# A minibinder for a metallo-beta-lactamase domain protein

The target is a metallo-beta-lactamase domain-containing protein from Hyphomicrobiales. Its site consists mainly of beta strands and adjoining loops, against which a 65-residue minibinder lays its own sheet. All structures and outcomes here come from computation, not from measurement.

Target sequence: MAFDVDIRIVDEGRPDLRSLVEVTEFFEGEVFSENGLTVSALRVDHPPVTDCFALRFDHPEGTVVFSSDTAYFPPLADFASGADILVHEAMLAAGVDRLVARTGNGARLKEHLLASHTFAEQAGAIAETAGVGRLVLHHLIPADDPEISQADWIAAVRKSWPGALTIASDGLVVEIADDSSG

Starting binder: QLRPFSRIRVEFIDDDRGSFHLLSREGTVLAIRIRSDPDRGSRTEIVATTSERRAREALEEMRRQ

Here is the predicted structure of the unmutated complex.
Amino acid sequence: MAFDVDIRIVDEGRPDLRSLVEVTEFFEGEVFSENGLTVSALRVDHPPVTDCFALRFDHPEGTVVFSSDTAYFPPLADFASGADILVHEAMLAAGVDRLVARTGNGARLKEHLLASHTFAEQAGAIAETAGVGRLVLHHLIPADDPEISQADWIAAVRKSWPGALTIASDGLVVEIADDSSG
Amino acid sequence: QLRPFSRIRVEFIDDDRGSFHLLSREGTVLAIRIRSDPDRGSRTEIVATTSERRAREALEEMRRQ
Repeated sequence: MAFDVDIRIVDEGRPDLRSLVEVTEFFEGEVFSENGLTVSALRVDHPPVTDCFALRFDHPEGTVVFSSDTAYFPPLADFASGADILVHEAMLAAGVDRLVARTGNGARLKEHLLASHTFAEQAGAIAETAGVGRLVLHHLIPADDPEISQADWIAAVRKSWPGALTIASDGLVVEIADDSSG
Repeated sequence: QLRPFSRIRVEFIDDDRGSFHLLSREGTVLAIRIRSDPDRGSRTEIVATTSERRAREALEEMRRQ
């Protein structure tokens, strides 16, 4: 039997024109459990947005955790404990400095970024504490600075995380390997 | 015959914070979009299905919003 579920978490106070299952309040914990798949949510720290959630997908074939947008949020490590893949947002300190330097209201921008996003080495620290199989950085800040290379991202993460690392780009596919070696 | 790839795949589509598919041998596929928008608020959308085609159609619909 095929099943389809549409679950939406919507920030309060916004109009919504949905015709599917809707949740107008945000919630934590188990969101969905069907066919061996369990989906769990954890509220993360992304001011000024109040309804921002990390997601954990547990399946017998593997576990994947998504940080969503968040400031450095240490409780994510427990939430992501033992996952095969942690997908985490990240900003690069040198890149933030360059972005701030070329922005008319750079001080305000920097305050916002520090309050609502995670440095690459902080994402690495979360991965290390969680003991994940692979860290994938996605939603990078800055995304398009020509002076910043993949090596710069890797070097930042390596300050805290010696494990498997992928820097995601649009269209990338990451798979949990069929590894029977135990 | 050995398989060279995992049965669980995470696909990264566009610059949103996590449009992706999870594909298992039981045919469970998730289309998930996580977006933060200061003007519209945070929105997490999950479509769970046994059809990769339907999951990609849902993802395309999400991207138009």

Mutations always refer to the binder, and each variant is built on and compared with the running best, initially the starting design.

## Strand edges and the hydrophobic patch

The first variant combines p.Arg9Glu and p.Asp39Glu. Arg9 rests on target Val173 and forms a salt bridge with Glu175, while Asp39 has no stable partner. Given these mutations, the binder is predicted to bind worse. No reliable pose emerges. Repulsion from Glu175 is a plausible cause, although the mutations are not separated.

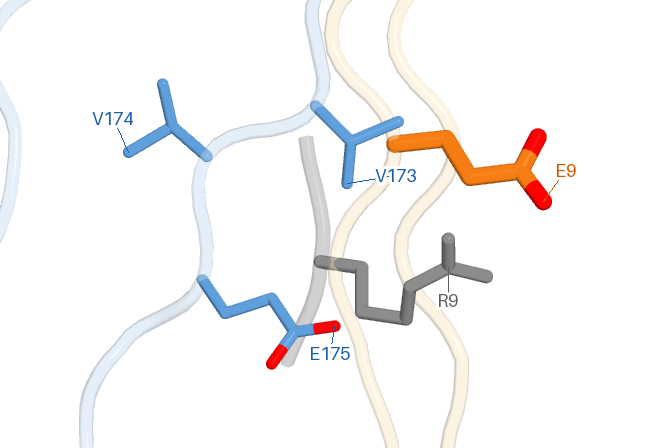
The p.Arg9Glu variant is overlaid on the earlier pose near target Val173 and Glu175, with the old side chain gray, the new one orange and target residues blue. Only one of the repeated predictions is pictured each time, with dashes for its possible hydrogen bonds; the text follows the consensus of the predictions, so the two can differ.

Next come p.Ser42Arg and p.Ala48Ser. Ser42 hydrogen-bonds to the target backbone at Asp11 and Asp51, and Ala48 pairs with target Val5. Carrying both, the binder is predicted to be essentially unchanged in binding. Arg42 trades those bonds for a salt bridge to target Asp69, and Ser48 pairs with target Arg8 and Val10 instead. Gains and losses may cancel, and the starting design stays.

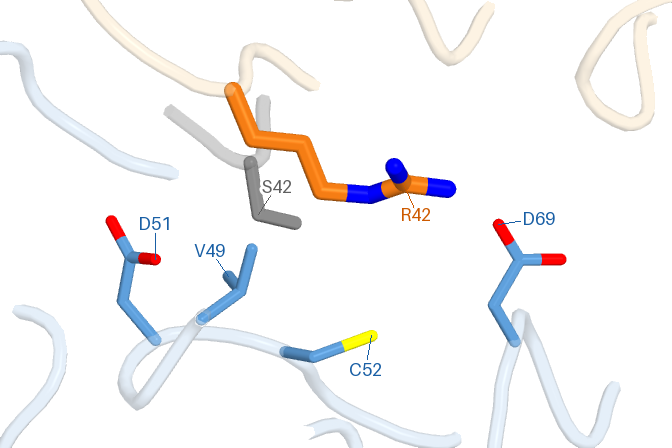
Mutation p.Ser42Arg is shown with target Asp51, Cys52 and Asp69.

Mutations p.Ile8Tyr and p.Phe12Tyr alter two hydrophobic residues. Ile8 lies against target Ile176, and Phe12 sits among target Val87, Val136, His138, Ala168, Leu172 and Val174. As a result of the pair, predicted affinity is lost. The pose becomes uncertain, perhaps because added bulk and hydroxyl groups suit these largely nonpolar surroundings poorly.

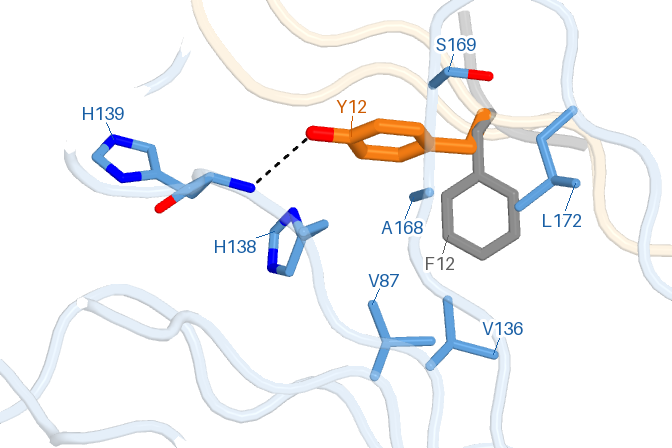
Mutation p.Phe12Tyr is shown with target Val87, Val136, His138 and Ala168.

## The first strand and the loops around His138 and Asp170

Mutation p.Ile13Tyr replaces a residue that only grazes target Asp170. With it, the binder is expected to bind far better, and this variant becomes the running best. Tyr13 lies against target Asp170 and Gly171, and its backbone hydrogen-bonds to His138. Binder Arg54 and Arg63 gain salt bridges to target Glu12 and Asp170, respectively. The flat ring probably covers this loop better than a branched side chain can.

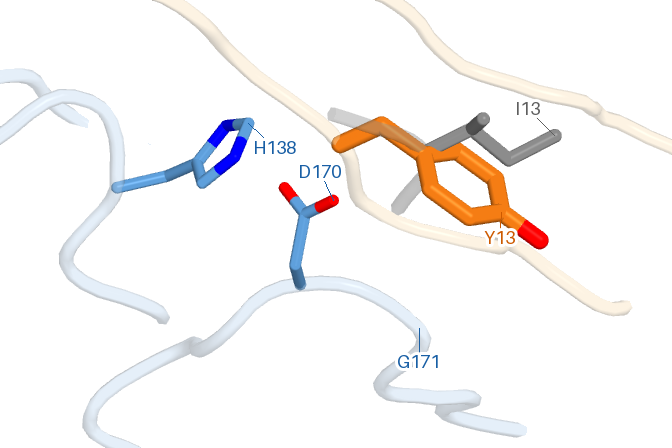
Mutation p.Ile13Tyr is shown with target His138, Asp170 and Gly171.

Mutation p.Glu11Gln removes the charge from a residue resting on target Val173. Carrying it, the binder is predicted to be severely impaired relative to the running best. Gln11 still touches Val173, but binder Arg9 loses its salt bridge to target Glu175. Glu11, on the same face of the strand, may help to position Arg9.

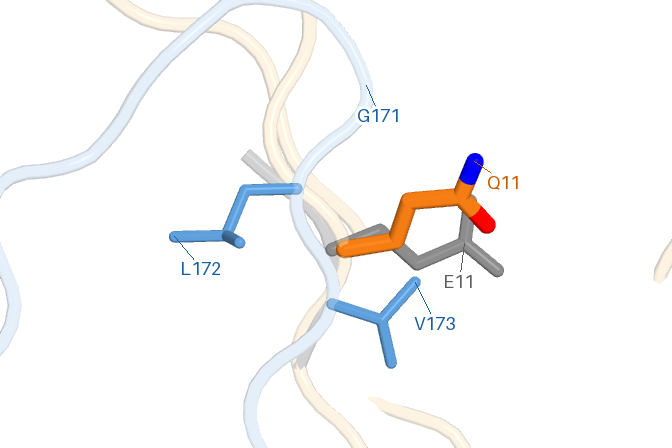
Mutation p.Glu11Gln is shown with target Leu172 and Val173.

Another variant joins p.Phe12Tyr to p.Gly41Ala. Phe12 occupies the hydrophobic patch, while Gly41 brushes target Met1 and Val49. Much predicted affinity is lost as a result, and the binder cannot be placed reliably. Both Tyr12 variants fare poorly, suggesting an unwelcome hydroxyl, though neither isolates it.

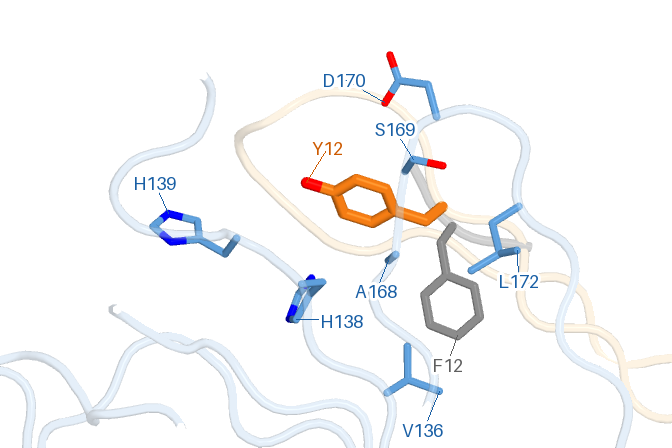
Mutation p.Phe12Tyr is shown with target Val136, His138, Ala168 and Leu172.

Mutation p.Asp15Asn neutralizes a residue in marginal contact with target His139. Given this change, the binder is predicted to bind worse. Asn15 gains hydrogen bonds to target His139, Leu140 and Asp170, but binder Asp14 loses its hold on His138 and His139, and Tyr13 slips off Asp170. The new bonds apparently fail to repay the disturbance next door.

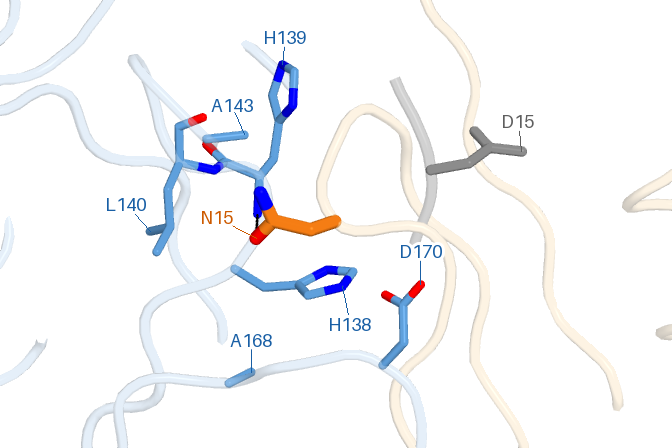
Mutation p.Asp15Asn is shown near target His139, Leu140 and Asp170, with the old binder overlaid on the new pose.

## The sheet face and its neighboring strand edge

Mutations p.His21Tyr and p.Ser42Gly come together. His21 contacts target Phe66 and His138, and Ser42 now lies against target Phe3 and Cys52. Carrying both, the binder is predicted to be improved, and it becomes the running best. Tyr21 keeps the old contacts, reaches target Val87 and hydrogen-bonds to His138, while Gly42 makes only glancing contact. The larger ring plausibly helps, but the credit belongs to the pair.

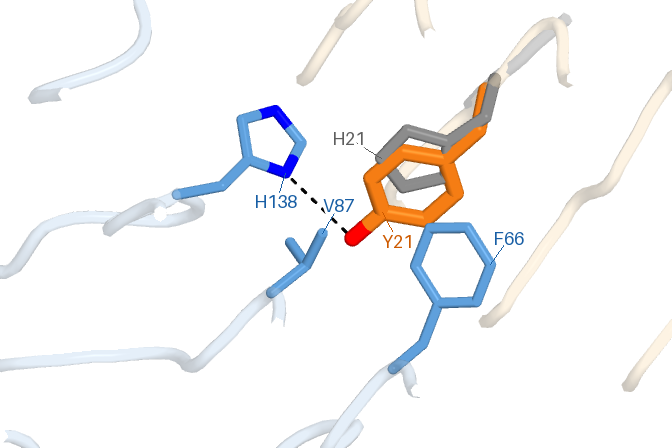
Mutation p.His21Tyr is shown with target Phe66, Val87 and His138.

Mutation p.Tyr13Arg removes the ring lying on target Asp170 and Gly171. Predicted affinity falls sharply as a result. Arg13 only skims target His138 and Asp170, and binder Arg63 loses its salt bridge. Despite the nearby acid, this position seems to need a flat surface more than a positive charge.

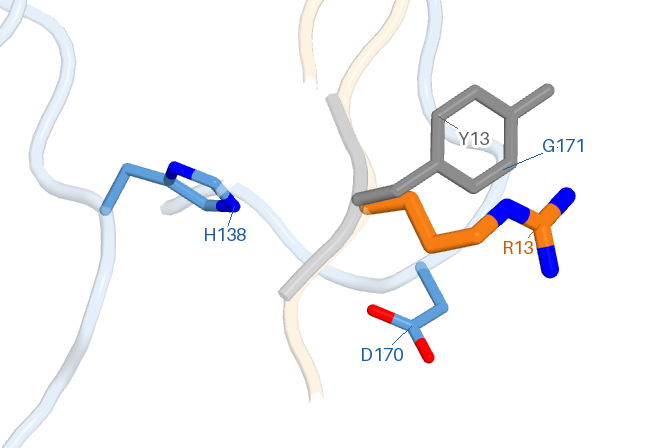
Mutation p.Tyr13Arg is shown with target His138, Asp170 and Gly171.

The next variant has p.Phe12Leu and p.Arg43Asp. Phe12 fills the hydrophobic patch, and Arg43 here forms salt bridges with target Asp4 and Asp6. Given both, the binder is expected to bind no differently, so neither is kept. Leu12 retains the backbone pairing and touches target Val87 and His138, while Asp43 has no lasting partner. Binder Leu23 newly contacts target Phe66, which may offset the losses.

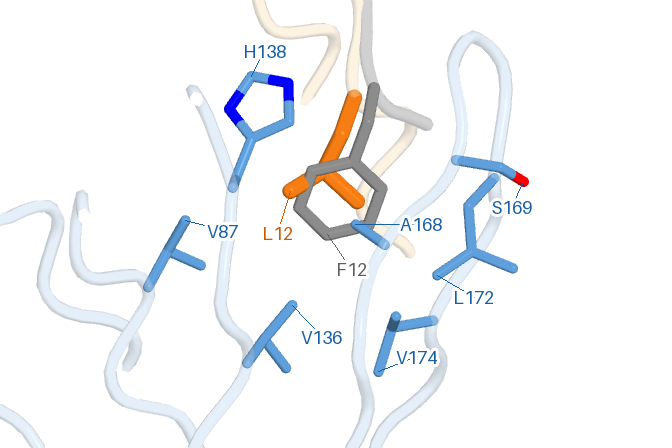
Mutation p.Phe12Leu is shown with target Val87, Val136, His138 and Val174.

Mutation p.Glu11Ile places a hydrophobic side chain where glutamate meets target Val173. Carrying it, the binder is predicted to be greatly impaired, with no dependable pose. Since glutamine also fares badly, the negative charge probably matters, although contact with a valine does not explain why.

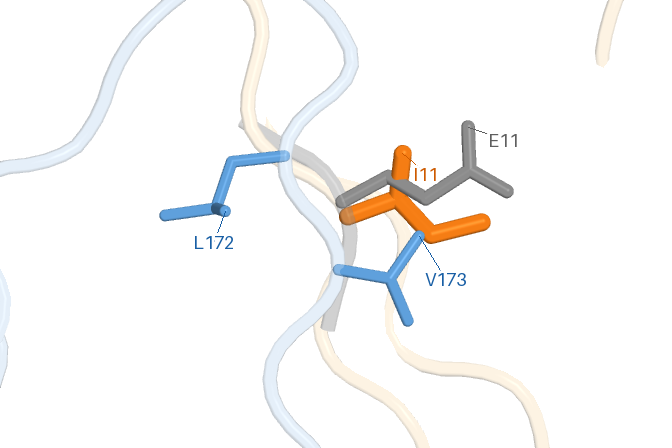
Mutation p.Glu11Ile is shown with target Leu172 and Val173.

Mutation p.Arg9Phe replaces the residue that lies across target Val173 and pairs with Glu175. A large loss of predicted affinity results. Phe9 touches both residues but cannot form the salt bridge, and a new one between binder Glu45 and target Arg8 does not compensate. Packing alone appears insufficient here.

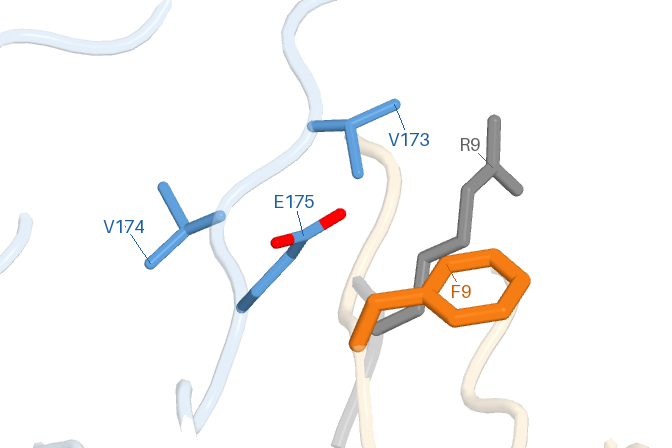
Mutation p.Arg9Phe is shown with target Val173 and Glu175.

## The binder's amino terminus and the acidic rim

Mutation p.Gln1Lys alters a terminal residue with no consistent target contact. With it, the binder is predicted to bind about as well as the running best, which stays. Lys1 also finds no steady partner, presumably leaving its charge in solvent.

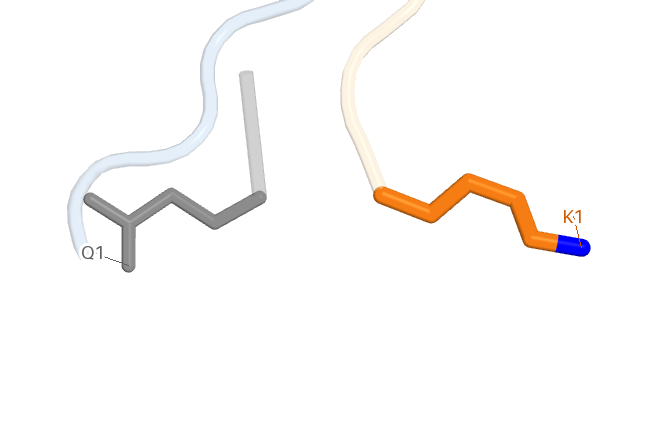
Mutation p.Gln1Lys is shown with the old binder overlaid on the new pose and no target residue near enough to draw.

Mutations p.Ile8Leu and p.Ile32Leu exchange isomers. Ile8 contacts target Gly62 and Ile176, and Ile32 contacts target Phe57 and Phe66. Carrying both, the binder is predicted to be impaired. Leu8 shifts from Gly62 to Val64, and Leu32 keeps its partners. These contacts explain little, but isoleucine's stronger preference for strands may matter.

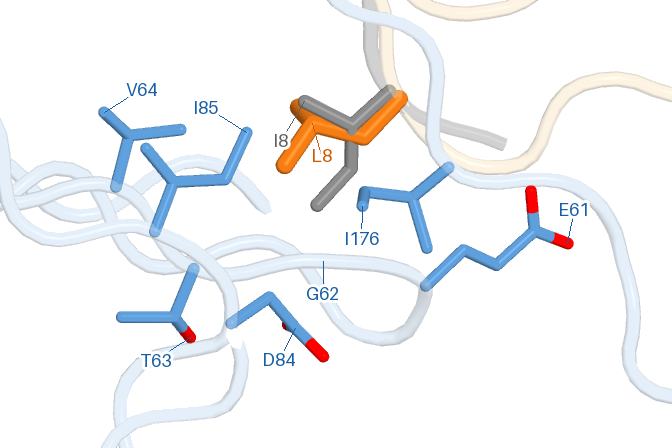
Mutation p.Ile8Leu is shown with target Gly62, Val64 and Ile176.

Mutations p.Phe5Gly and p.Glu26Arg change loop residues that lack stable target contacts. As a result, predicted affinity is gained, and this variant becomes the running best. Gly5 makes a backbone hydrogen bond with target Asp178. Arg26 forms salt bridges with target Glu61 and Asp178, and its backbone bonds to His59. Binder Arg7 and Arg25 also gain contacts, while Tyr13 and Arg63 lose theirs with target Asp170. Charge complementarity and a more flexible loop may both contribute.

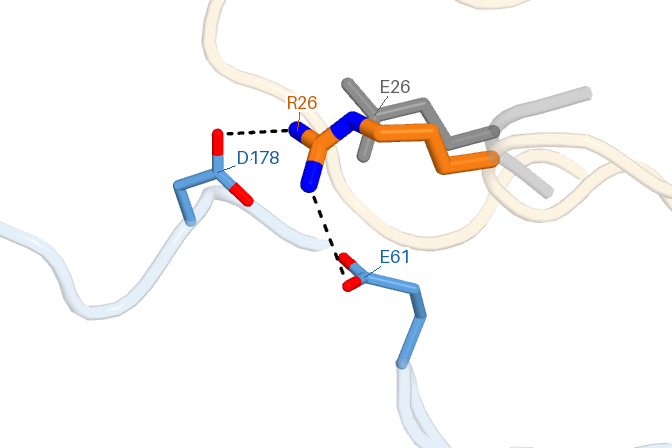
Mutation p.Glu26Arg is shown with target Glu61 and Asp178.

Mutation p.Arg26Asp reverses the charge facing target Glu61 and Asp178. Given it, the binder is predicted to bind worse. Asp26 touches target His59 and Glu61 but brings like charges together, and binder Arg25 no longer rests against Glu61. This supports a preference for positive charge at the rim.

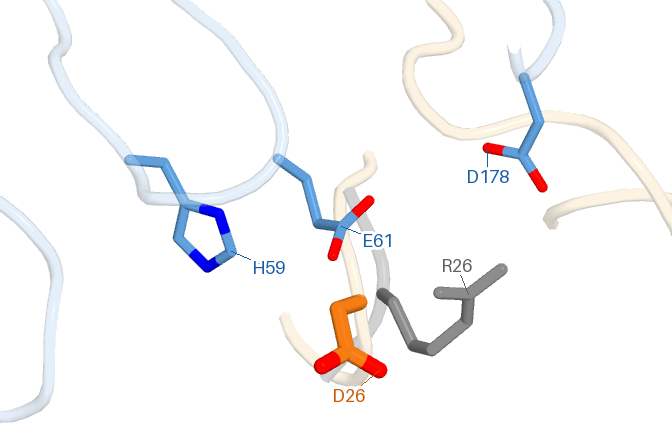
Mutation p.Arg26Asp is shown with target His59, Glu61 and Asp178.

Mutations p.Ser6Ala and p.Arg9Lys affect a serine that now only brushes target residues 175 to 178 and the arginine paired with Glu175. Carrying both, the binder is predicted to be impaired. Ala6 remains peripheral, Lys9 keeps the packing without the salt bridge, and binder Arg26 loses its bond to target His59. Lysine may lack the necessary reach or geometry, although its effect is not isolated.

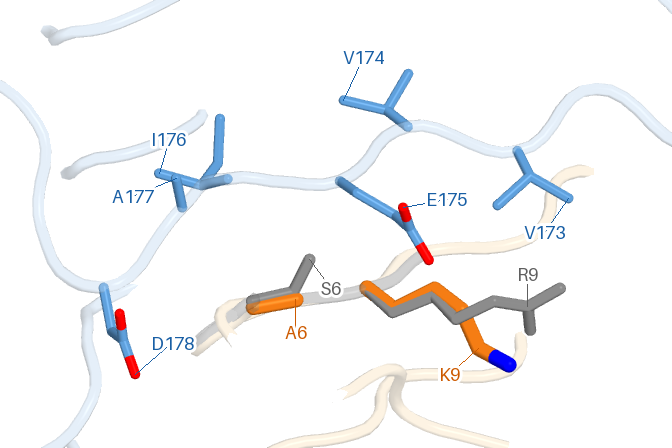
Mutations p.Arg9Lys and p.Ser6Ala are shown with target Val173 through Asp178.

## The complete interface

The best design carries p.Phe5Gly, p.Ile13Tyr, p.His21Tyr, p.Glu26Arg and p.Ser42Gly. It is predicted to bind far better than the starting design, with a confidently modelled interface.

Final binder: QLRPGSRIRVEFYDDDRGSFYLLSRRGTVLAIRIRSDPDRGGRTEIVATTSERRAREALEEMRRQ

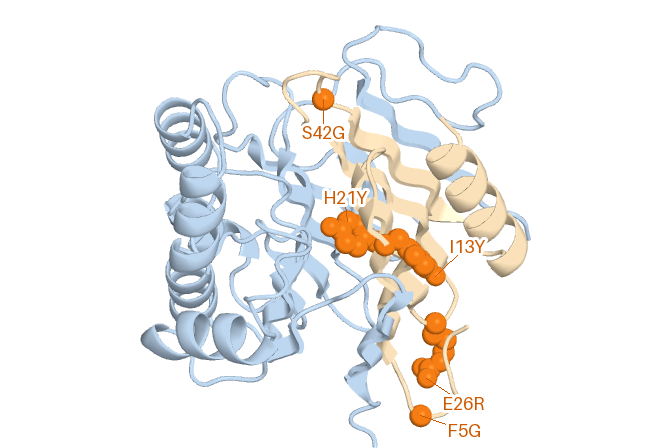
The final complex shows the target in pale blue, the binder in pale orange and side chains that differ from the start as orange spheres.

The predictions favor a sheet that pairs with the target along both edges, binder residues 7 to 12 with target 171 to 176, and binder 44 to 48 with target 5 to 9. Between them, they favor hydrophobic side chains, including binder Ile8, Leu30 and Ile32, over target Phe57, Val64, Phe66 and Ile176. Binder position 12 suits phenylalanine and may tolerate leucine. Tyrosine is favored at 13, against target Gly171, and appears suitable at 21, beside target His138.

Among charged binder residues, the predictions favor Arg9 opposite target Glu175, Glu11 beside it, aspartate at 15 and Arg26 facing target Glu61 and Asp178. Glycines at 5 and 42 accompany gains but are never tested alone. The changes to avoid are replacing Arg9 or Glu11, putting arginine at 13 or an acid at 26 and, less certainly, introducing tyrosine at 12 or leucine at both 8 and 32.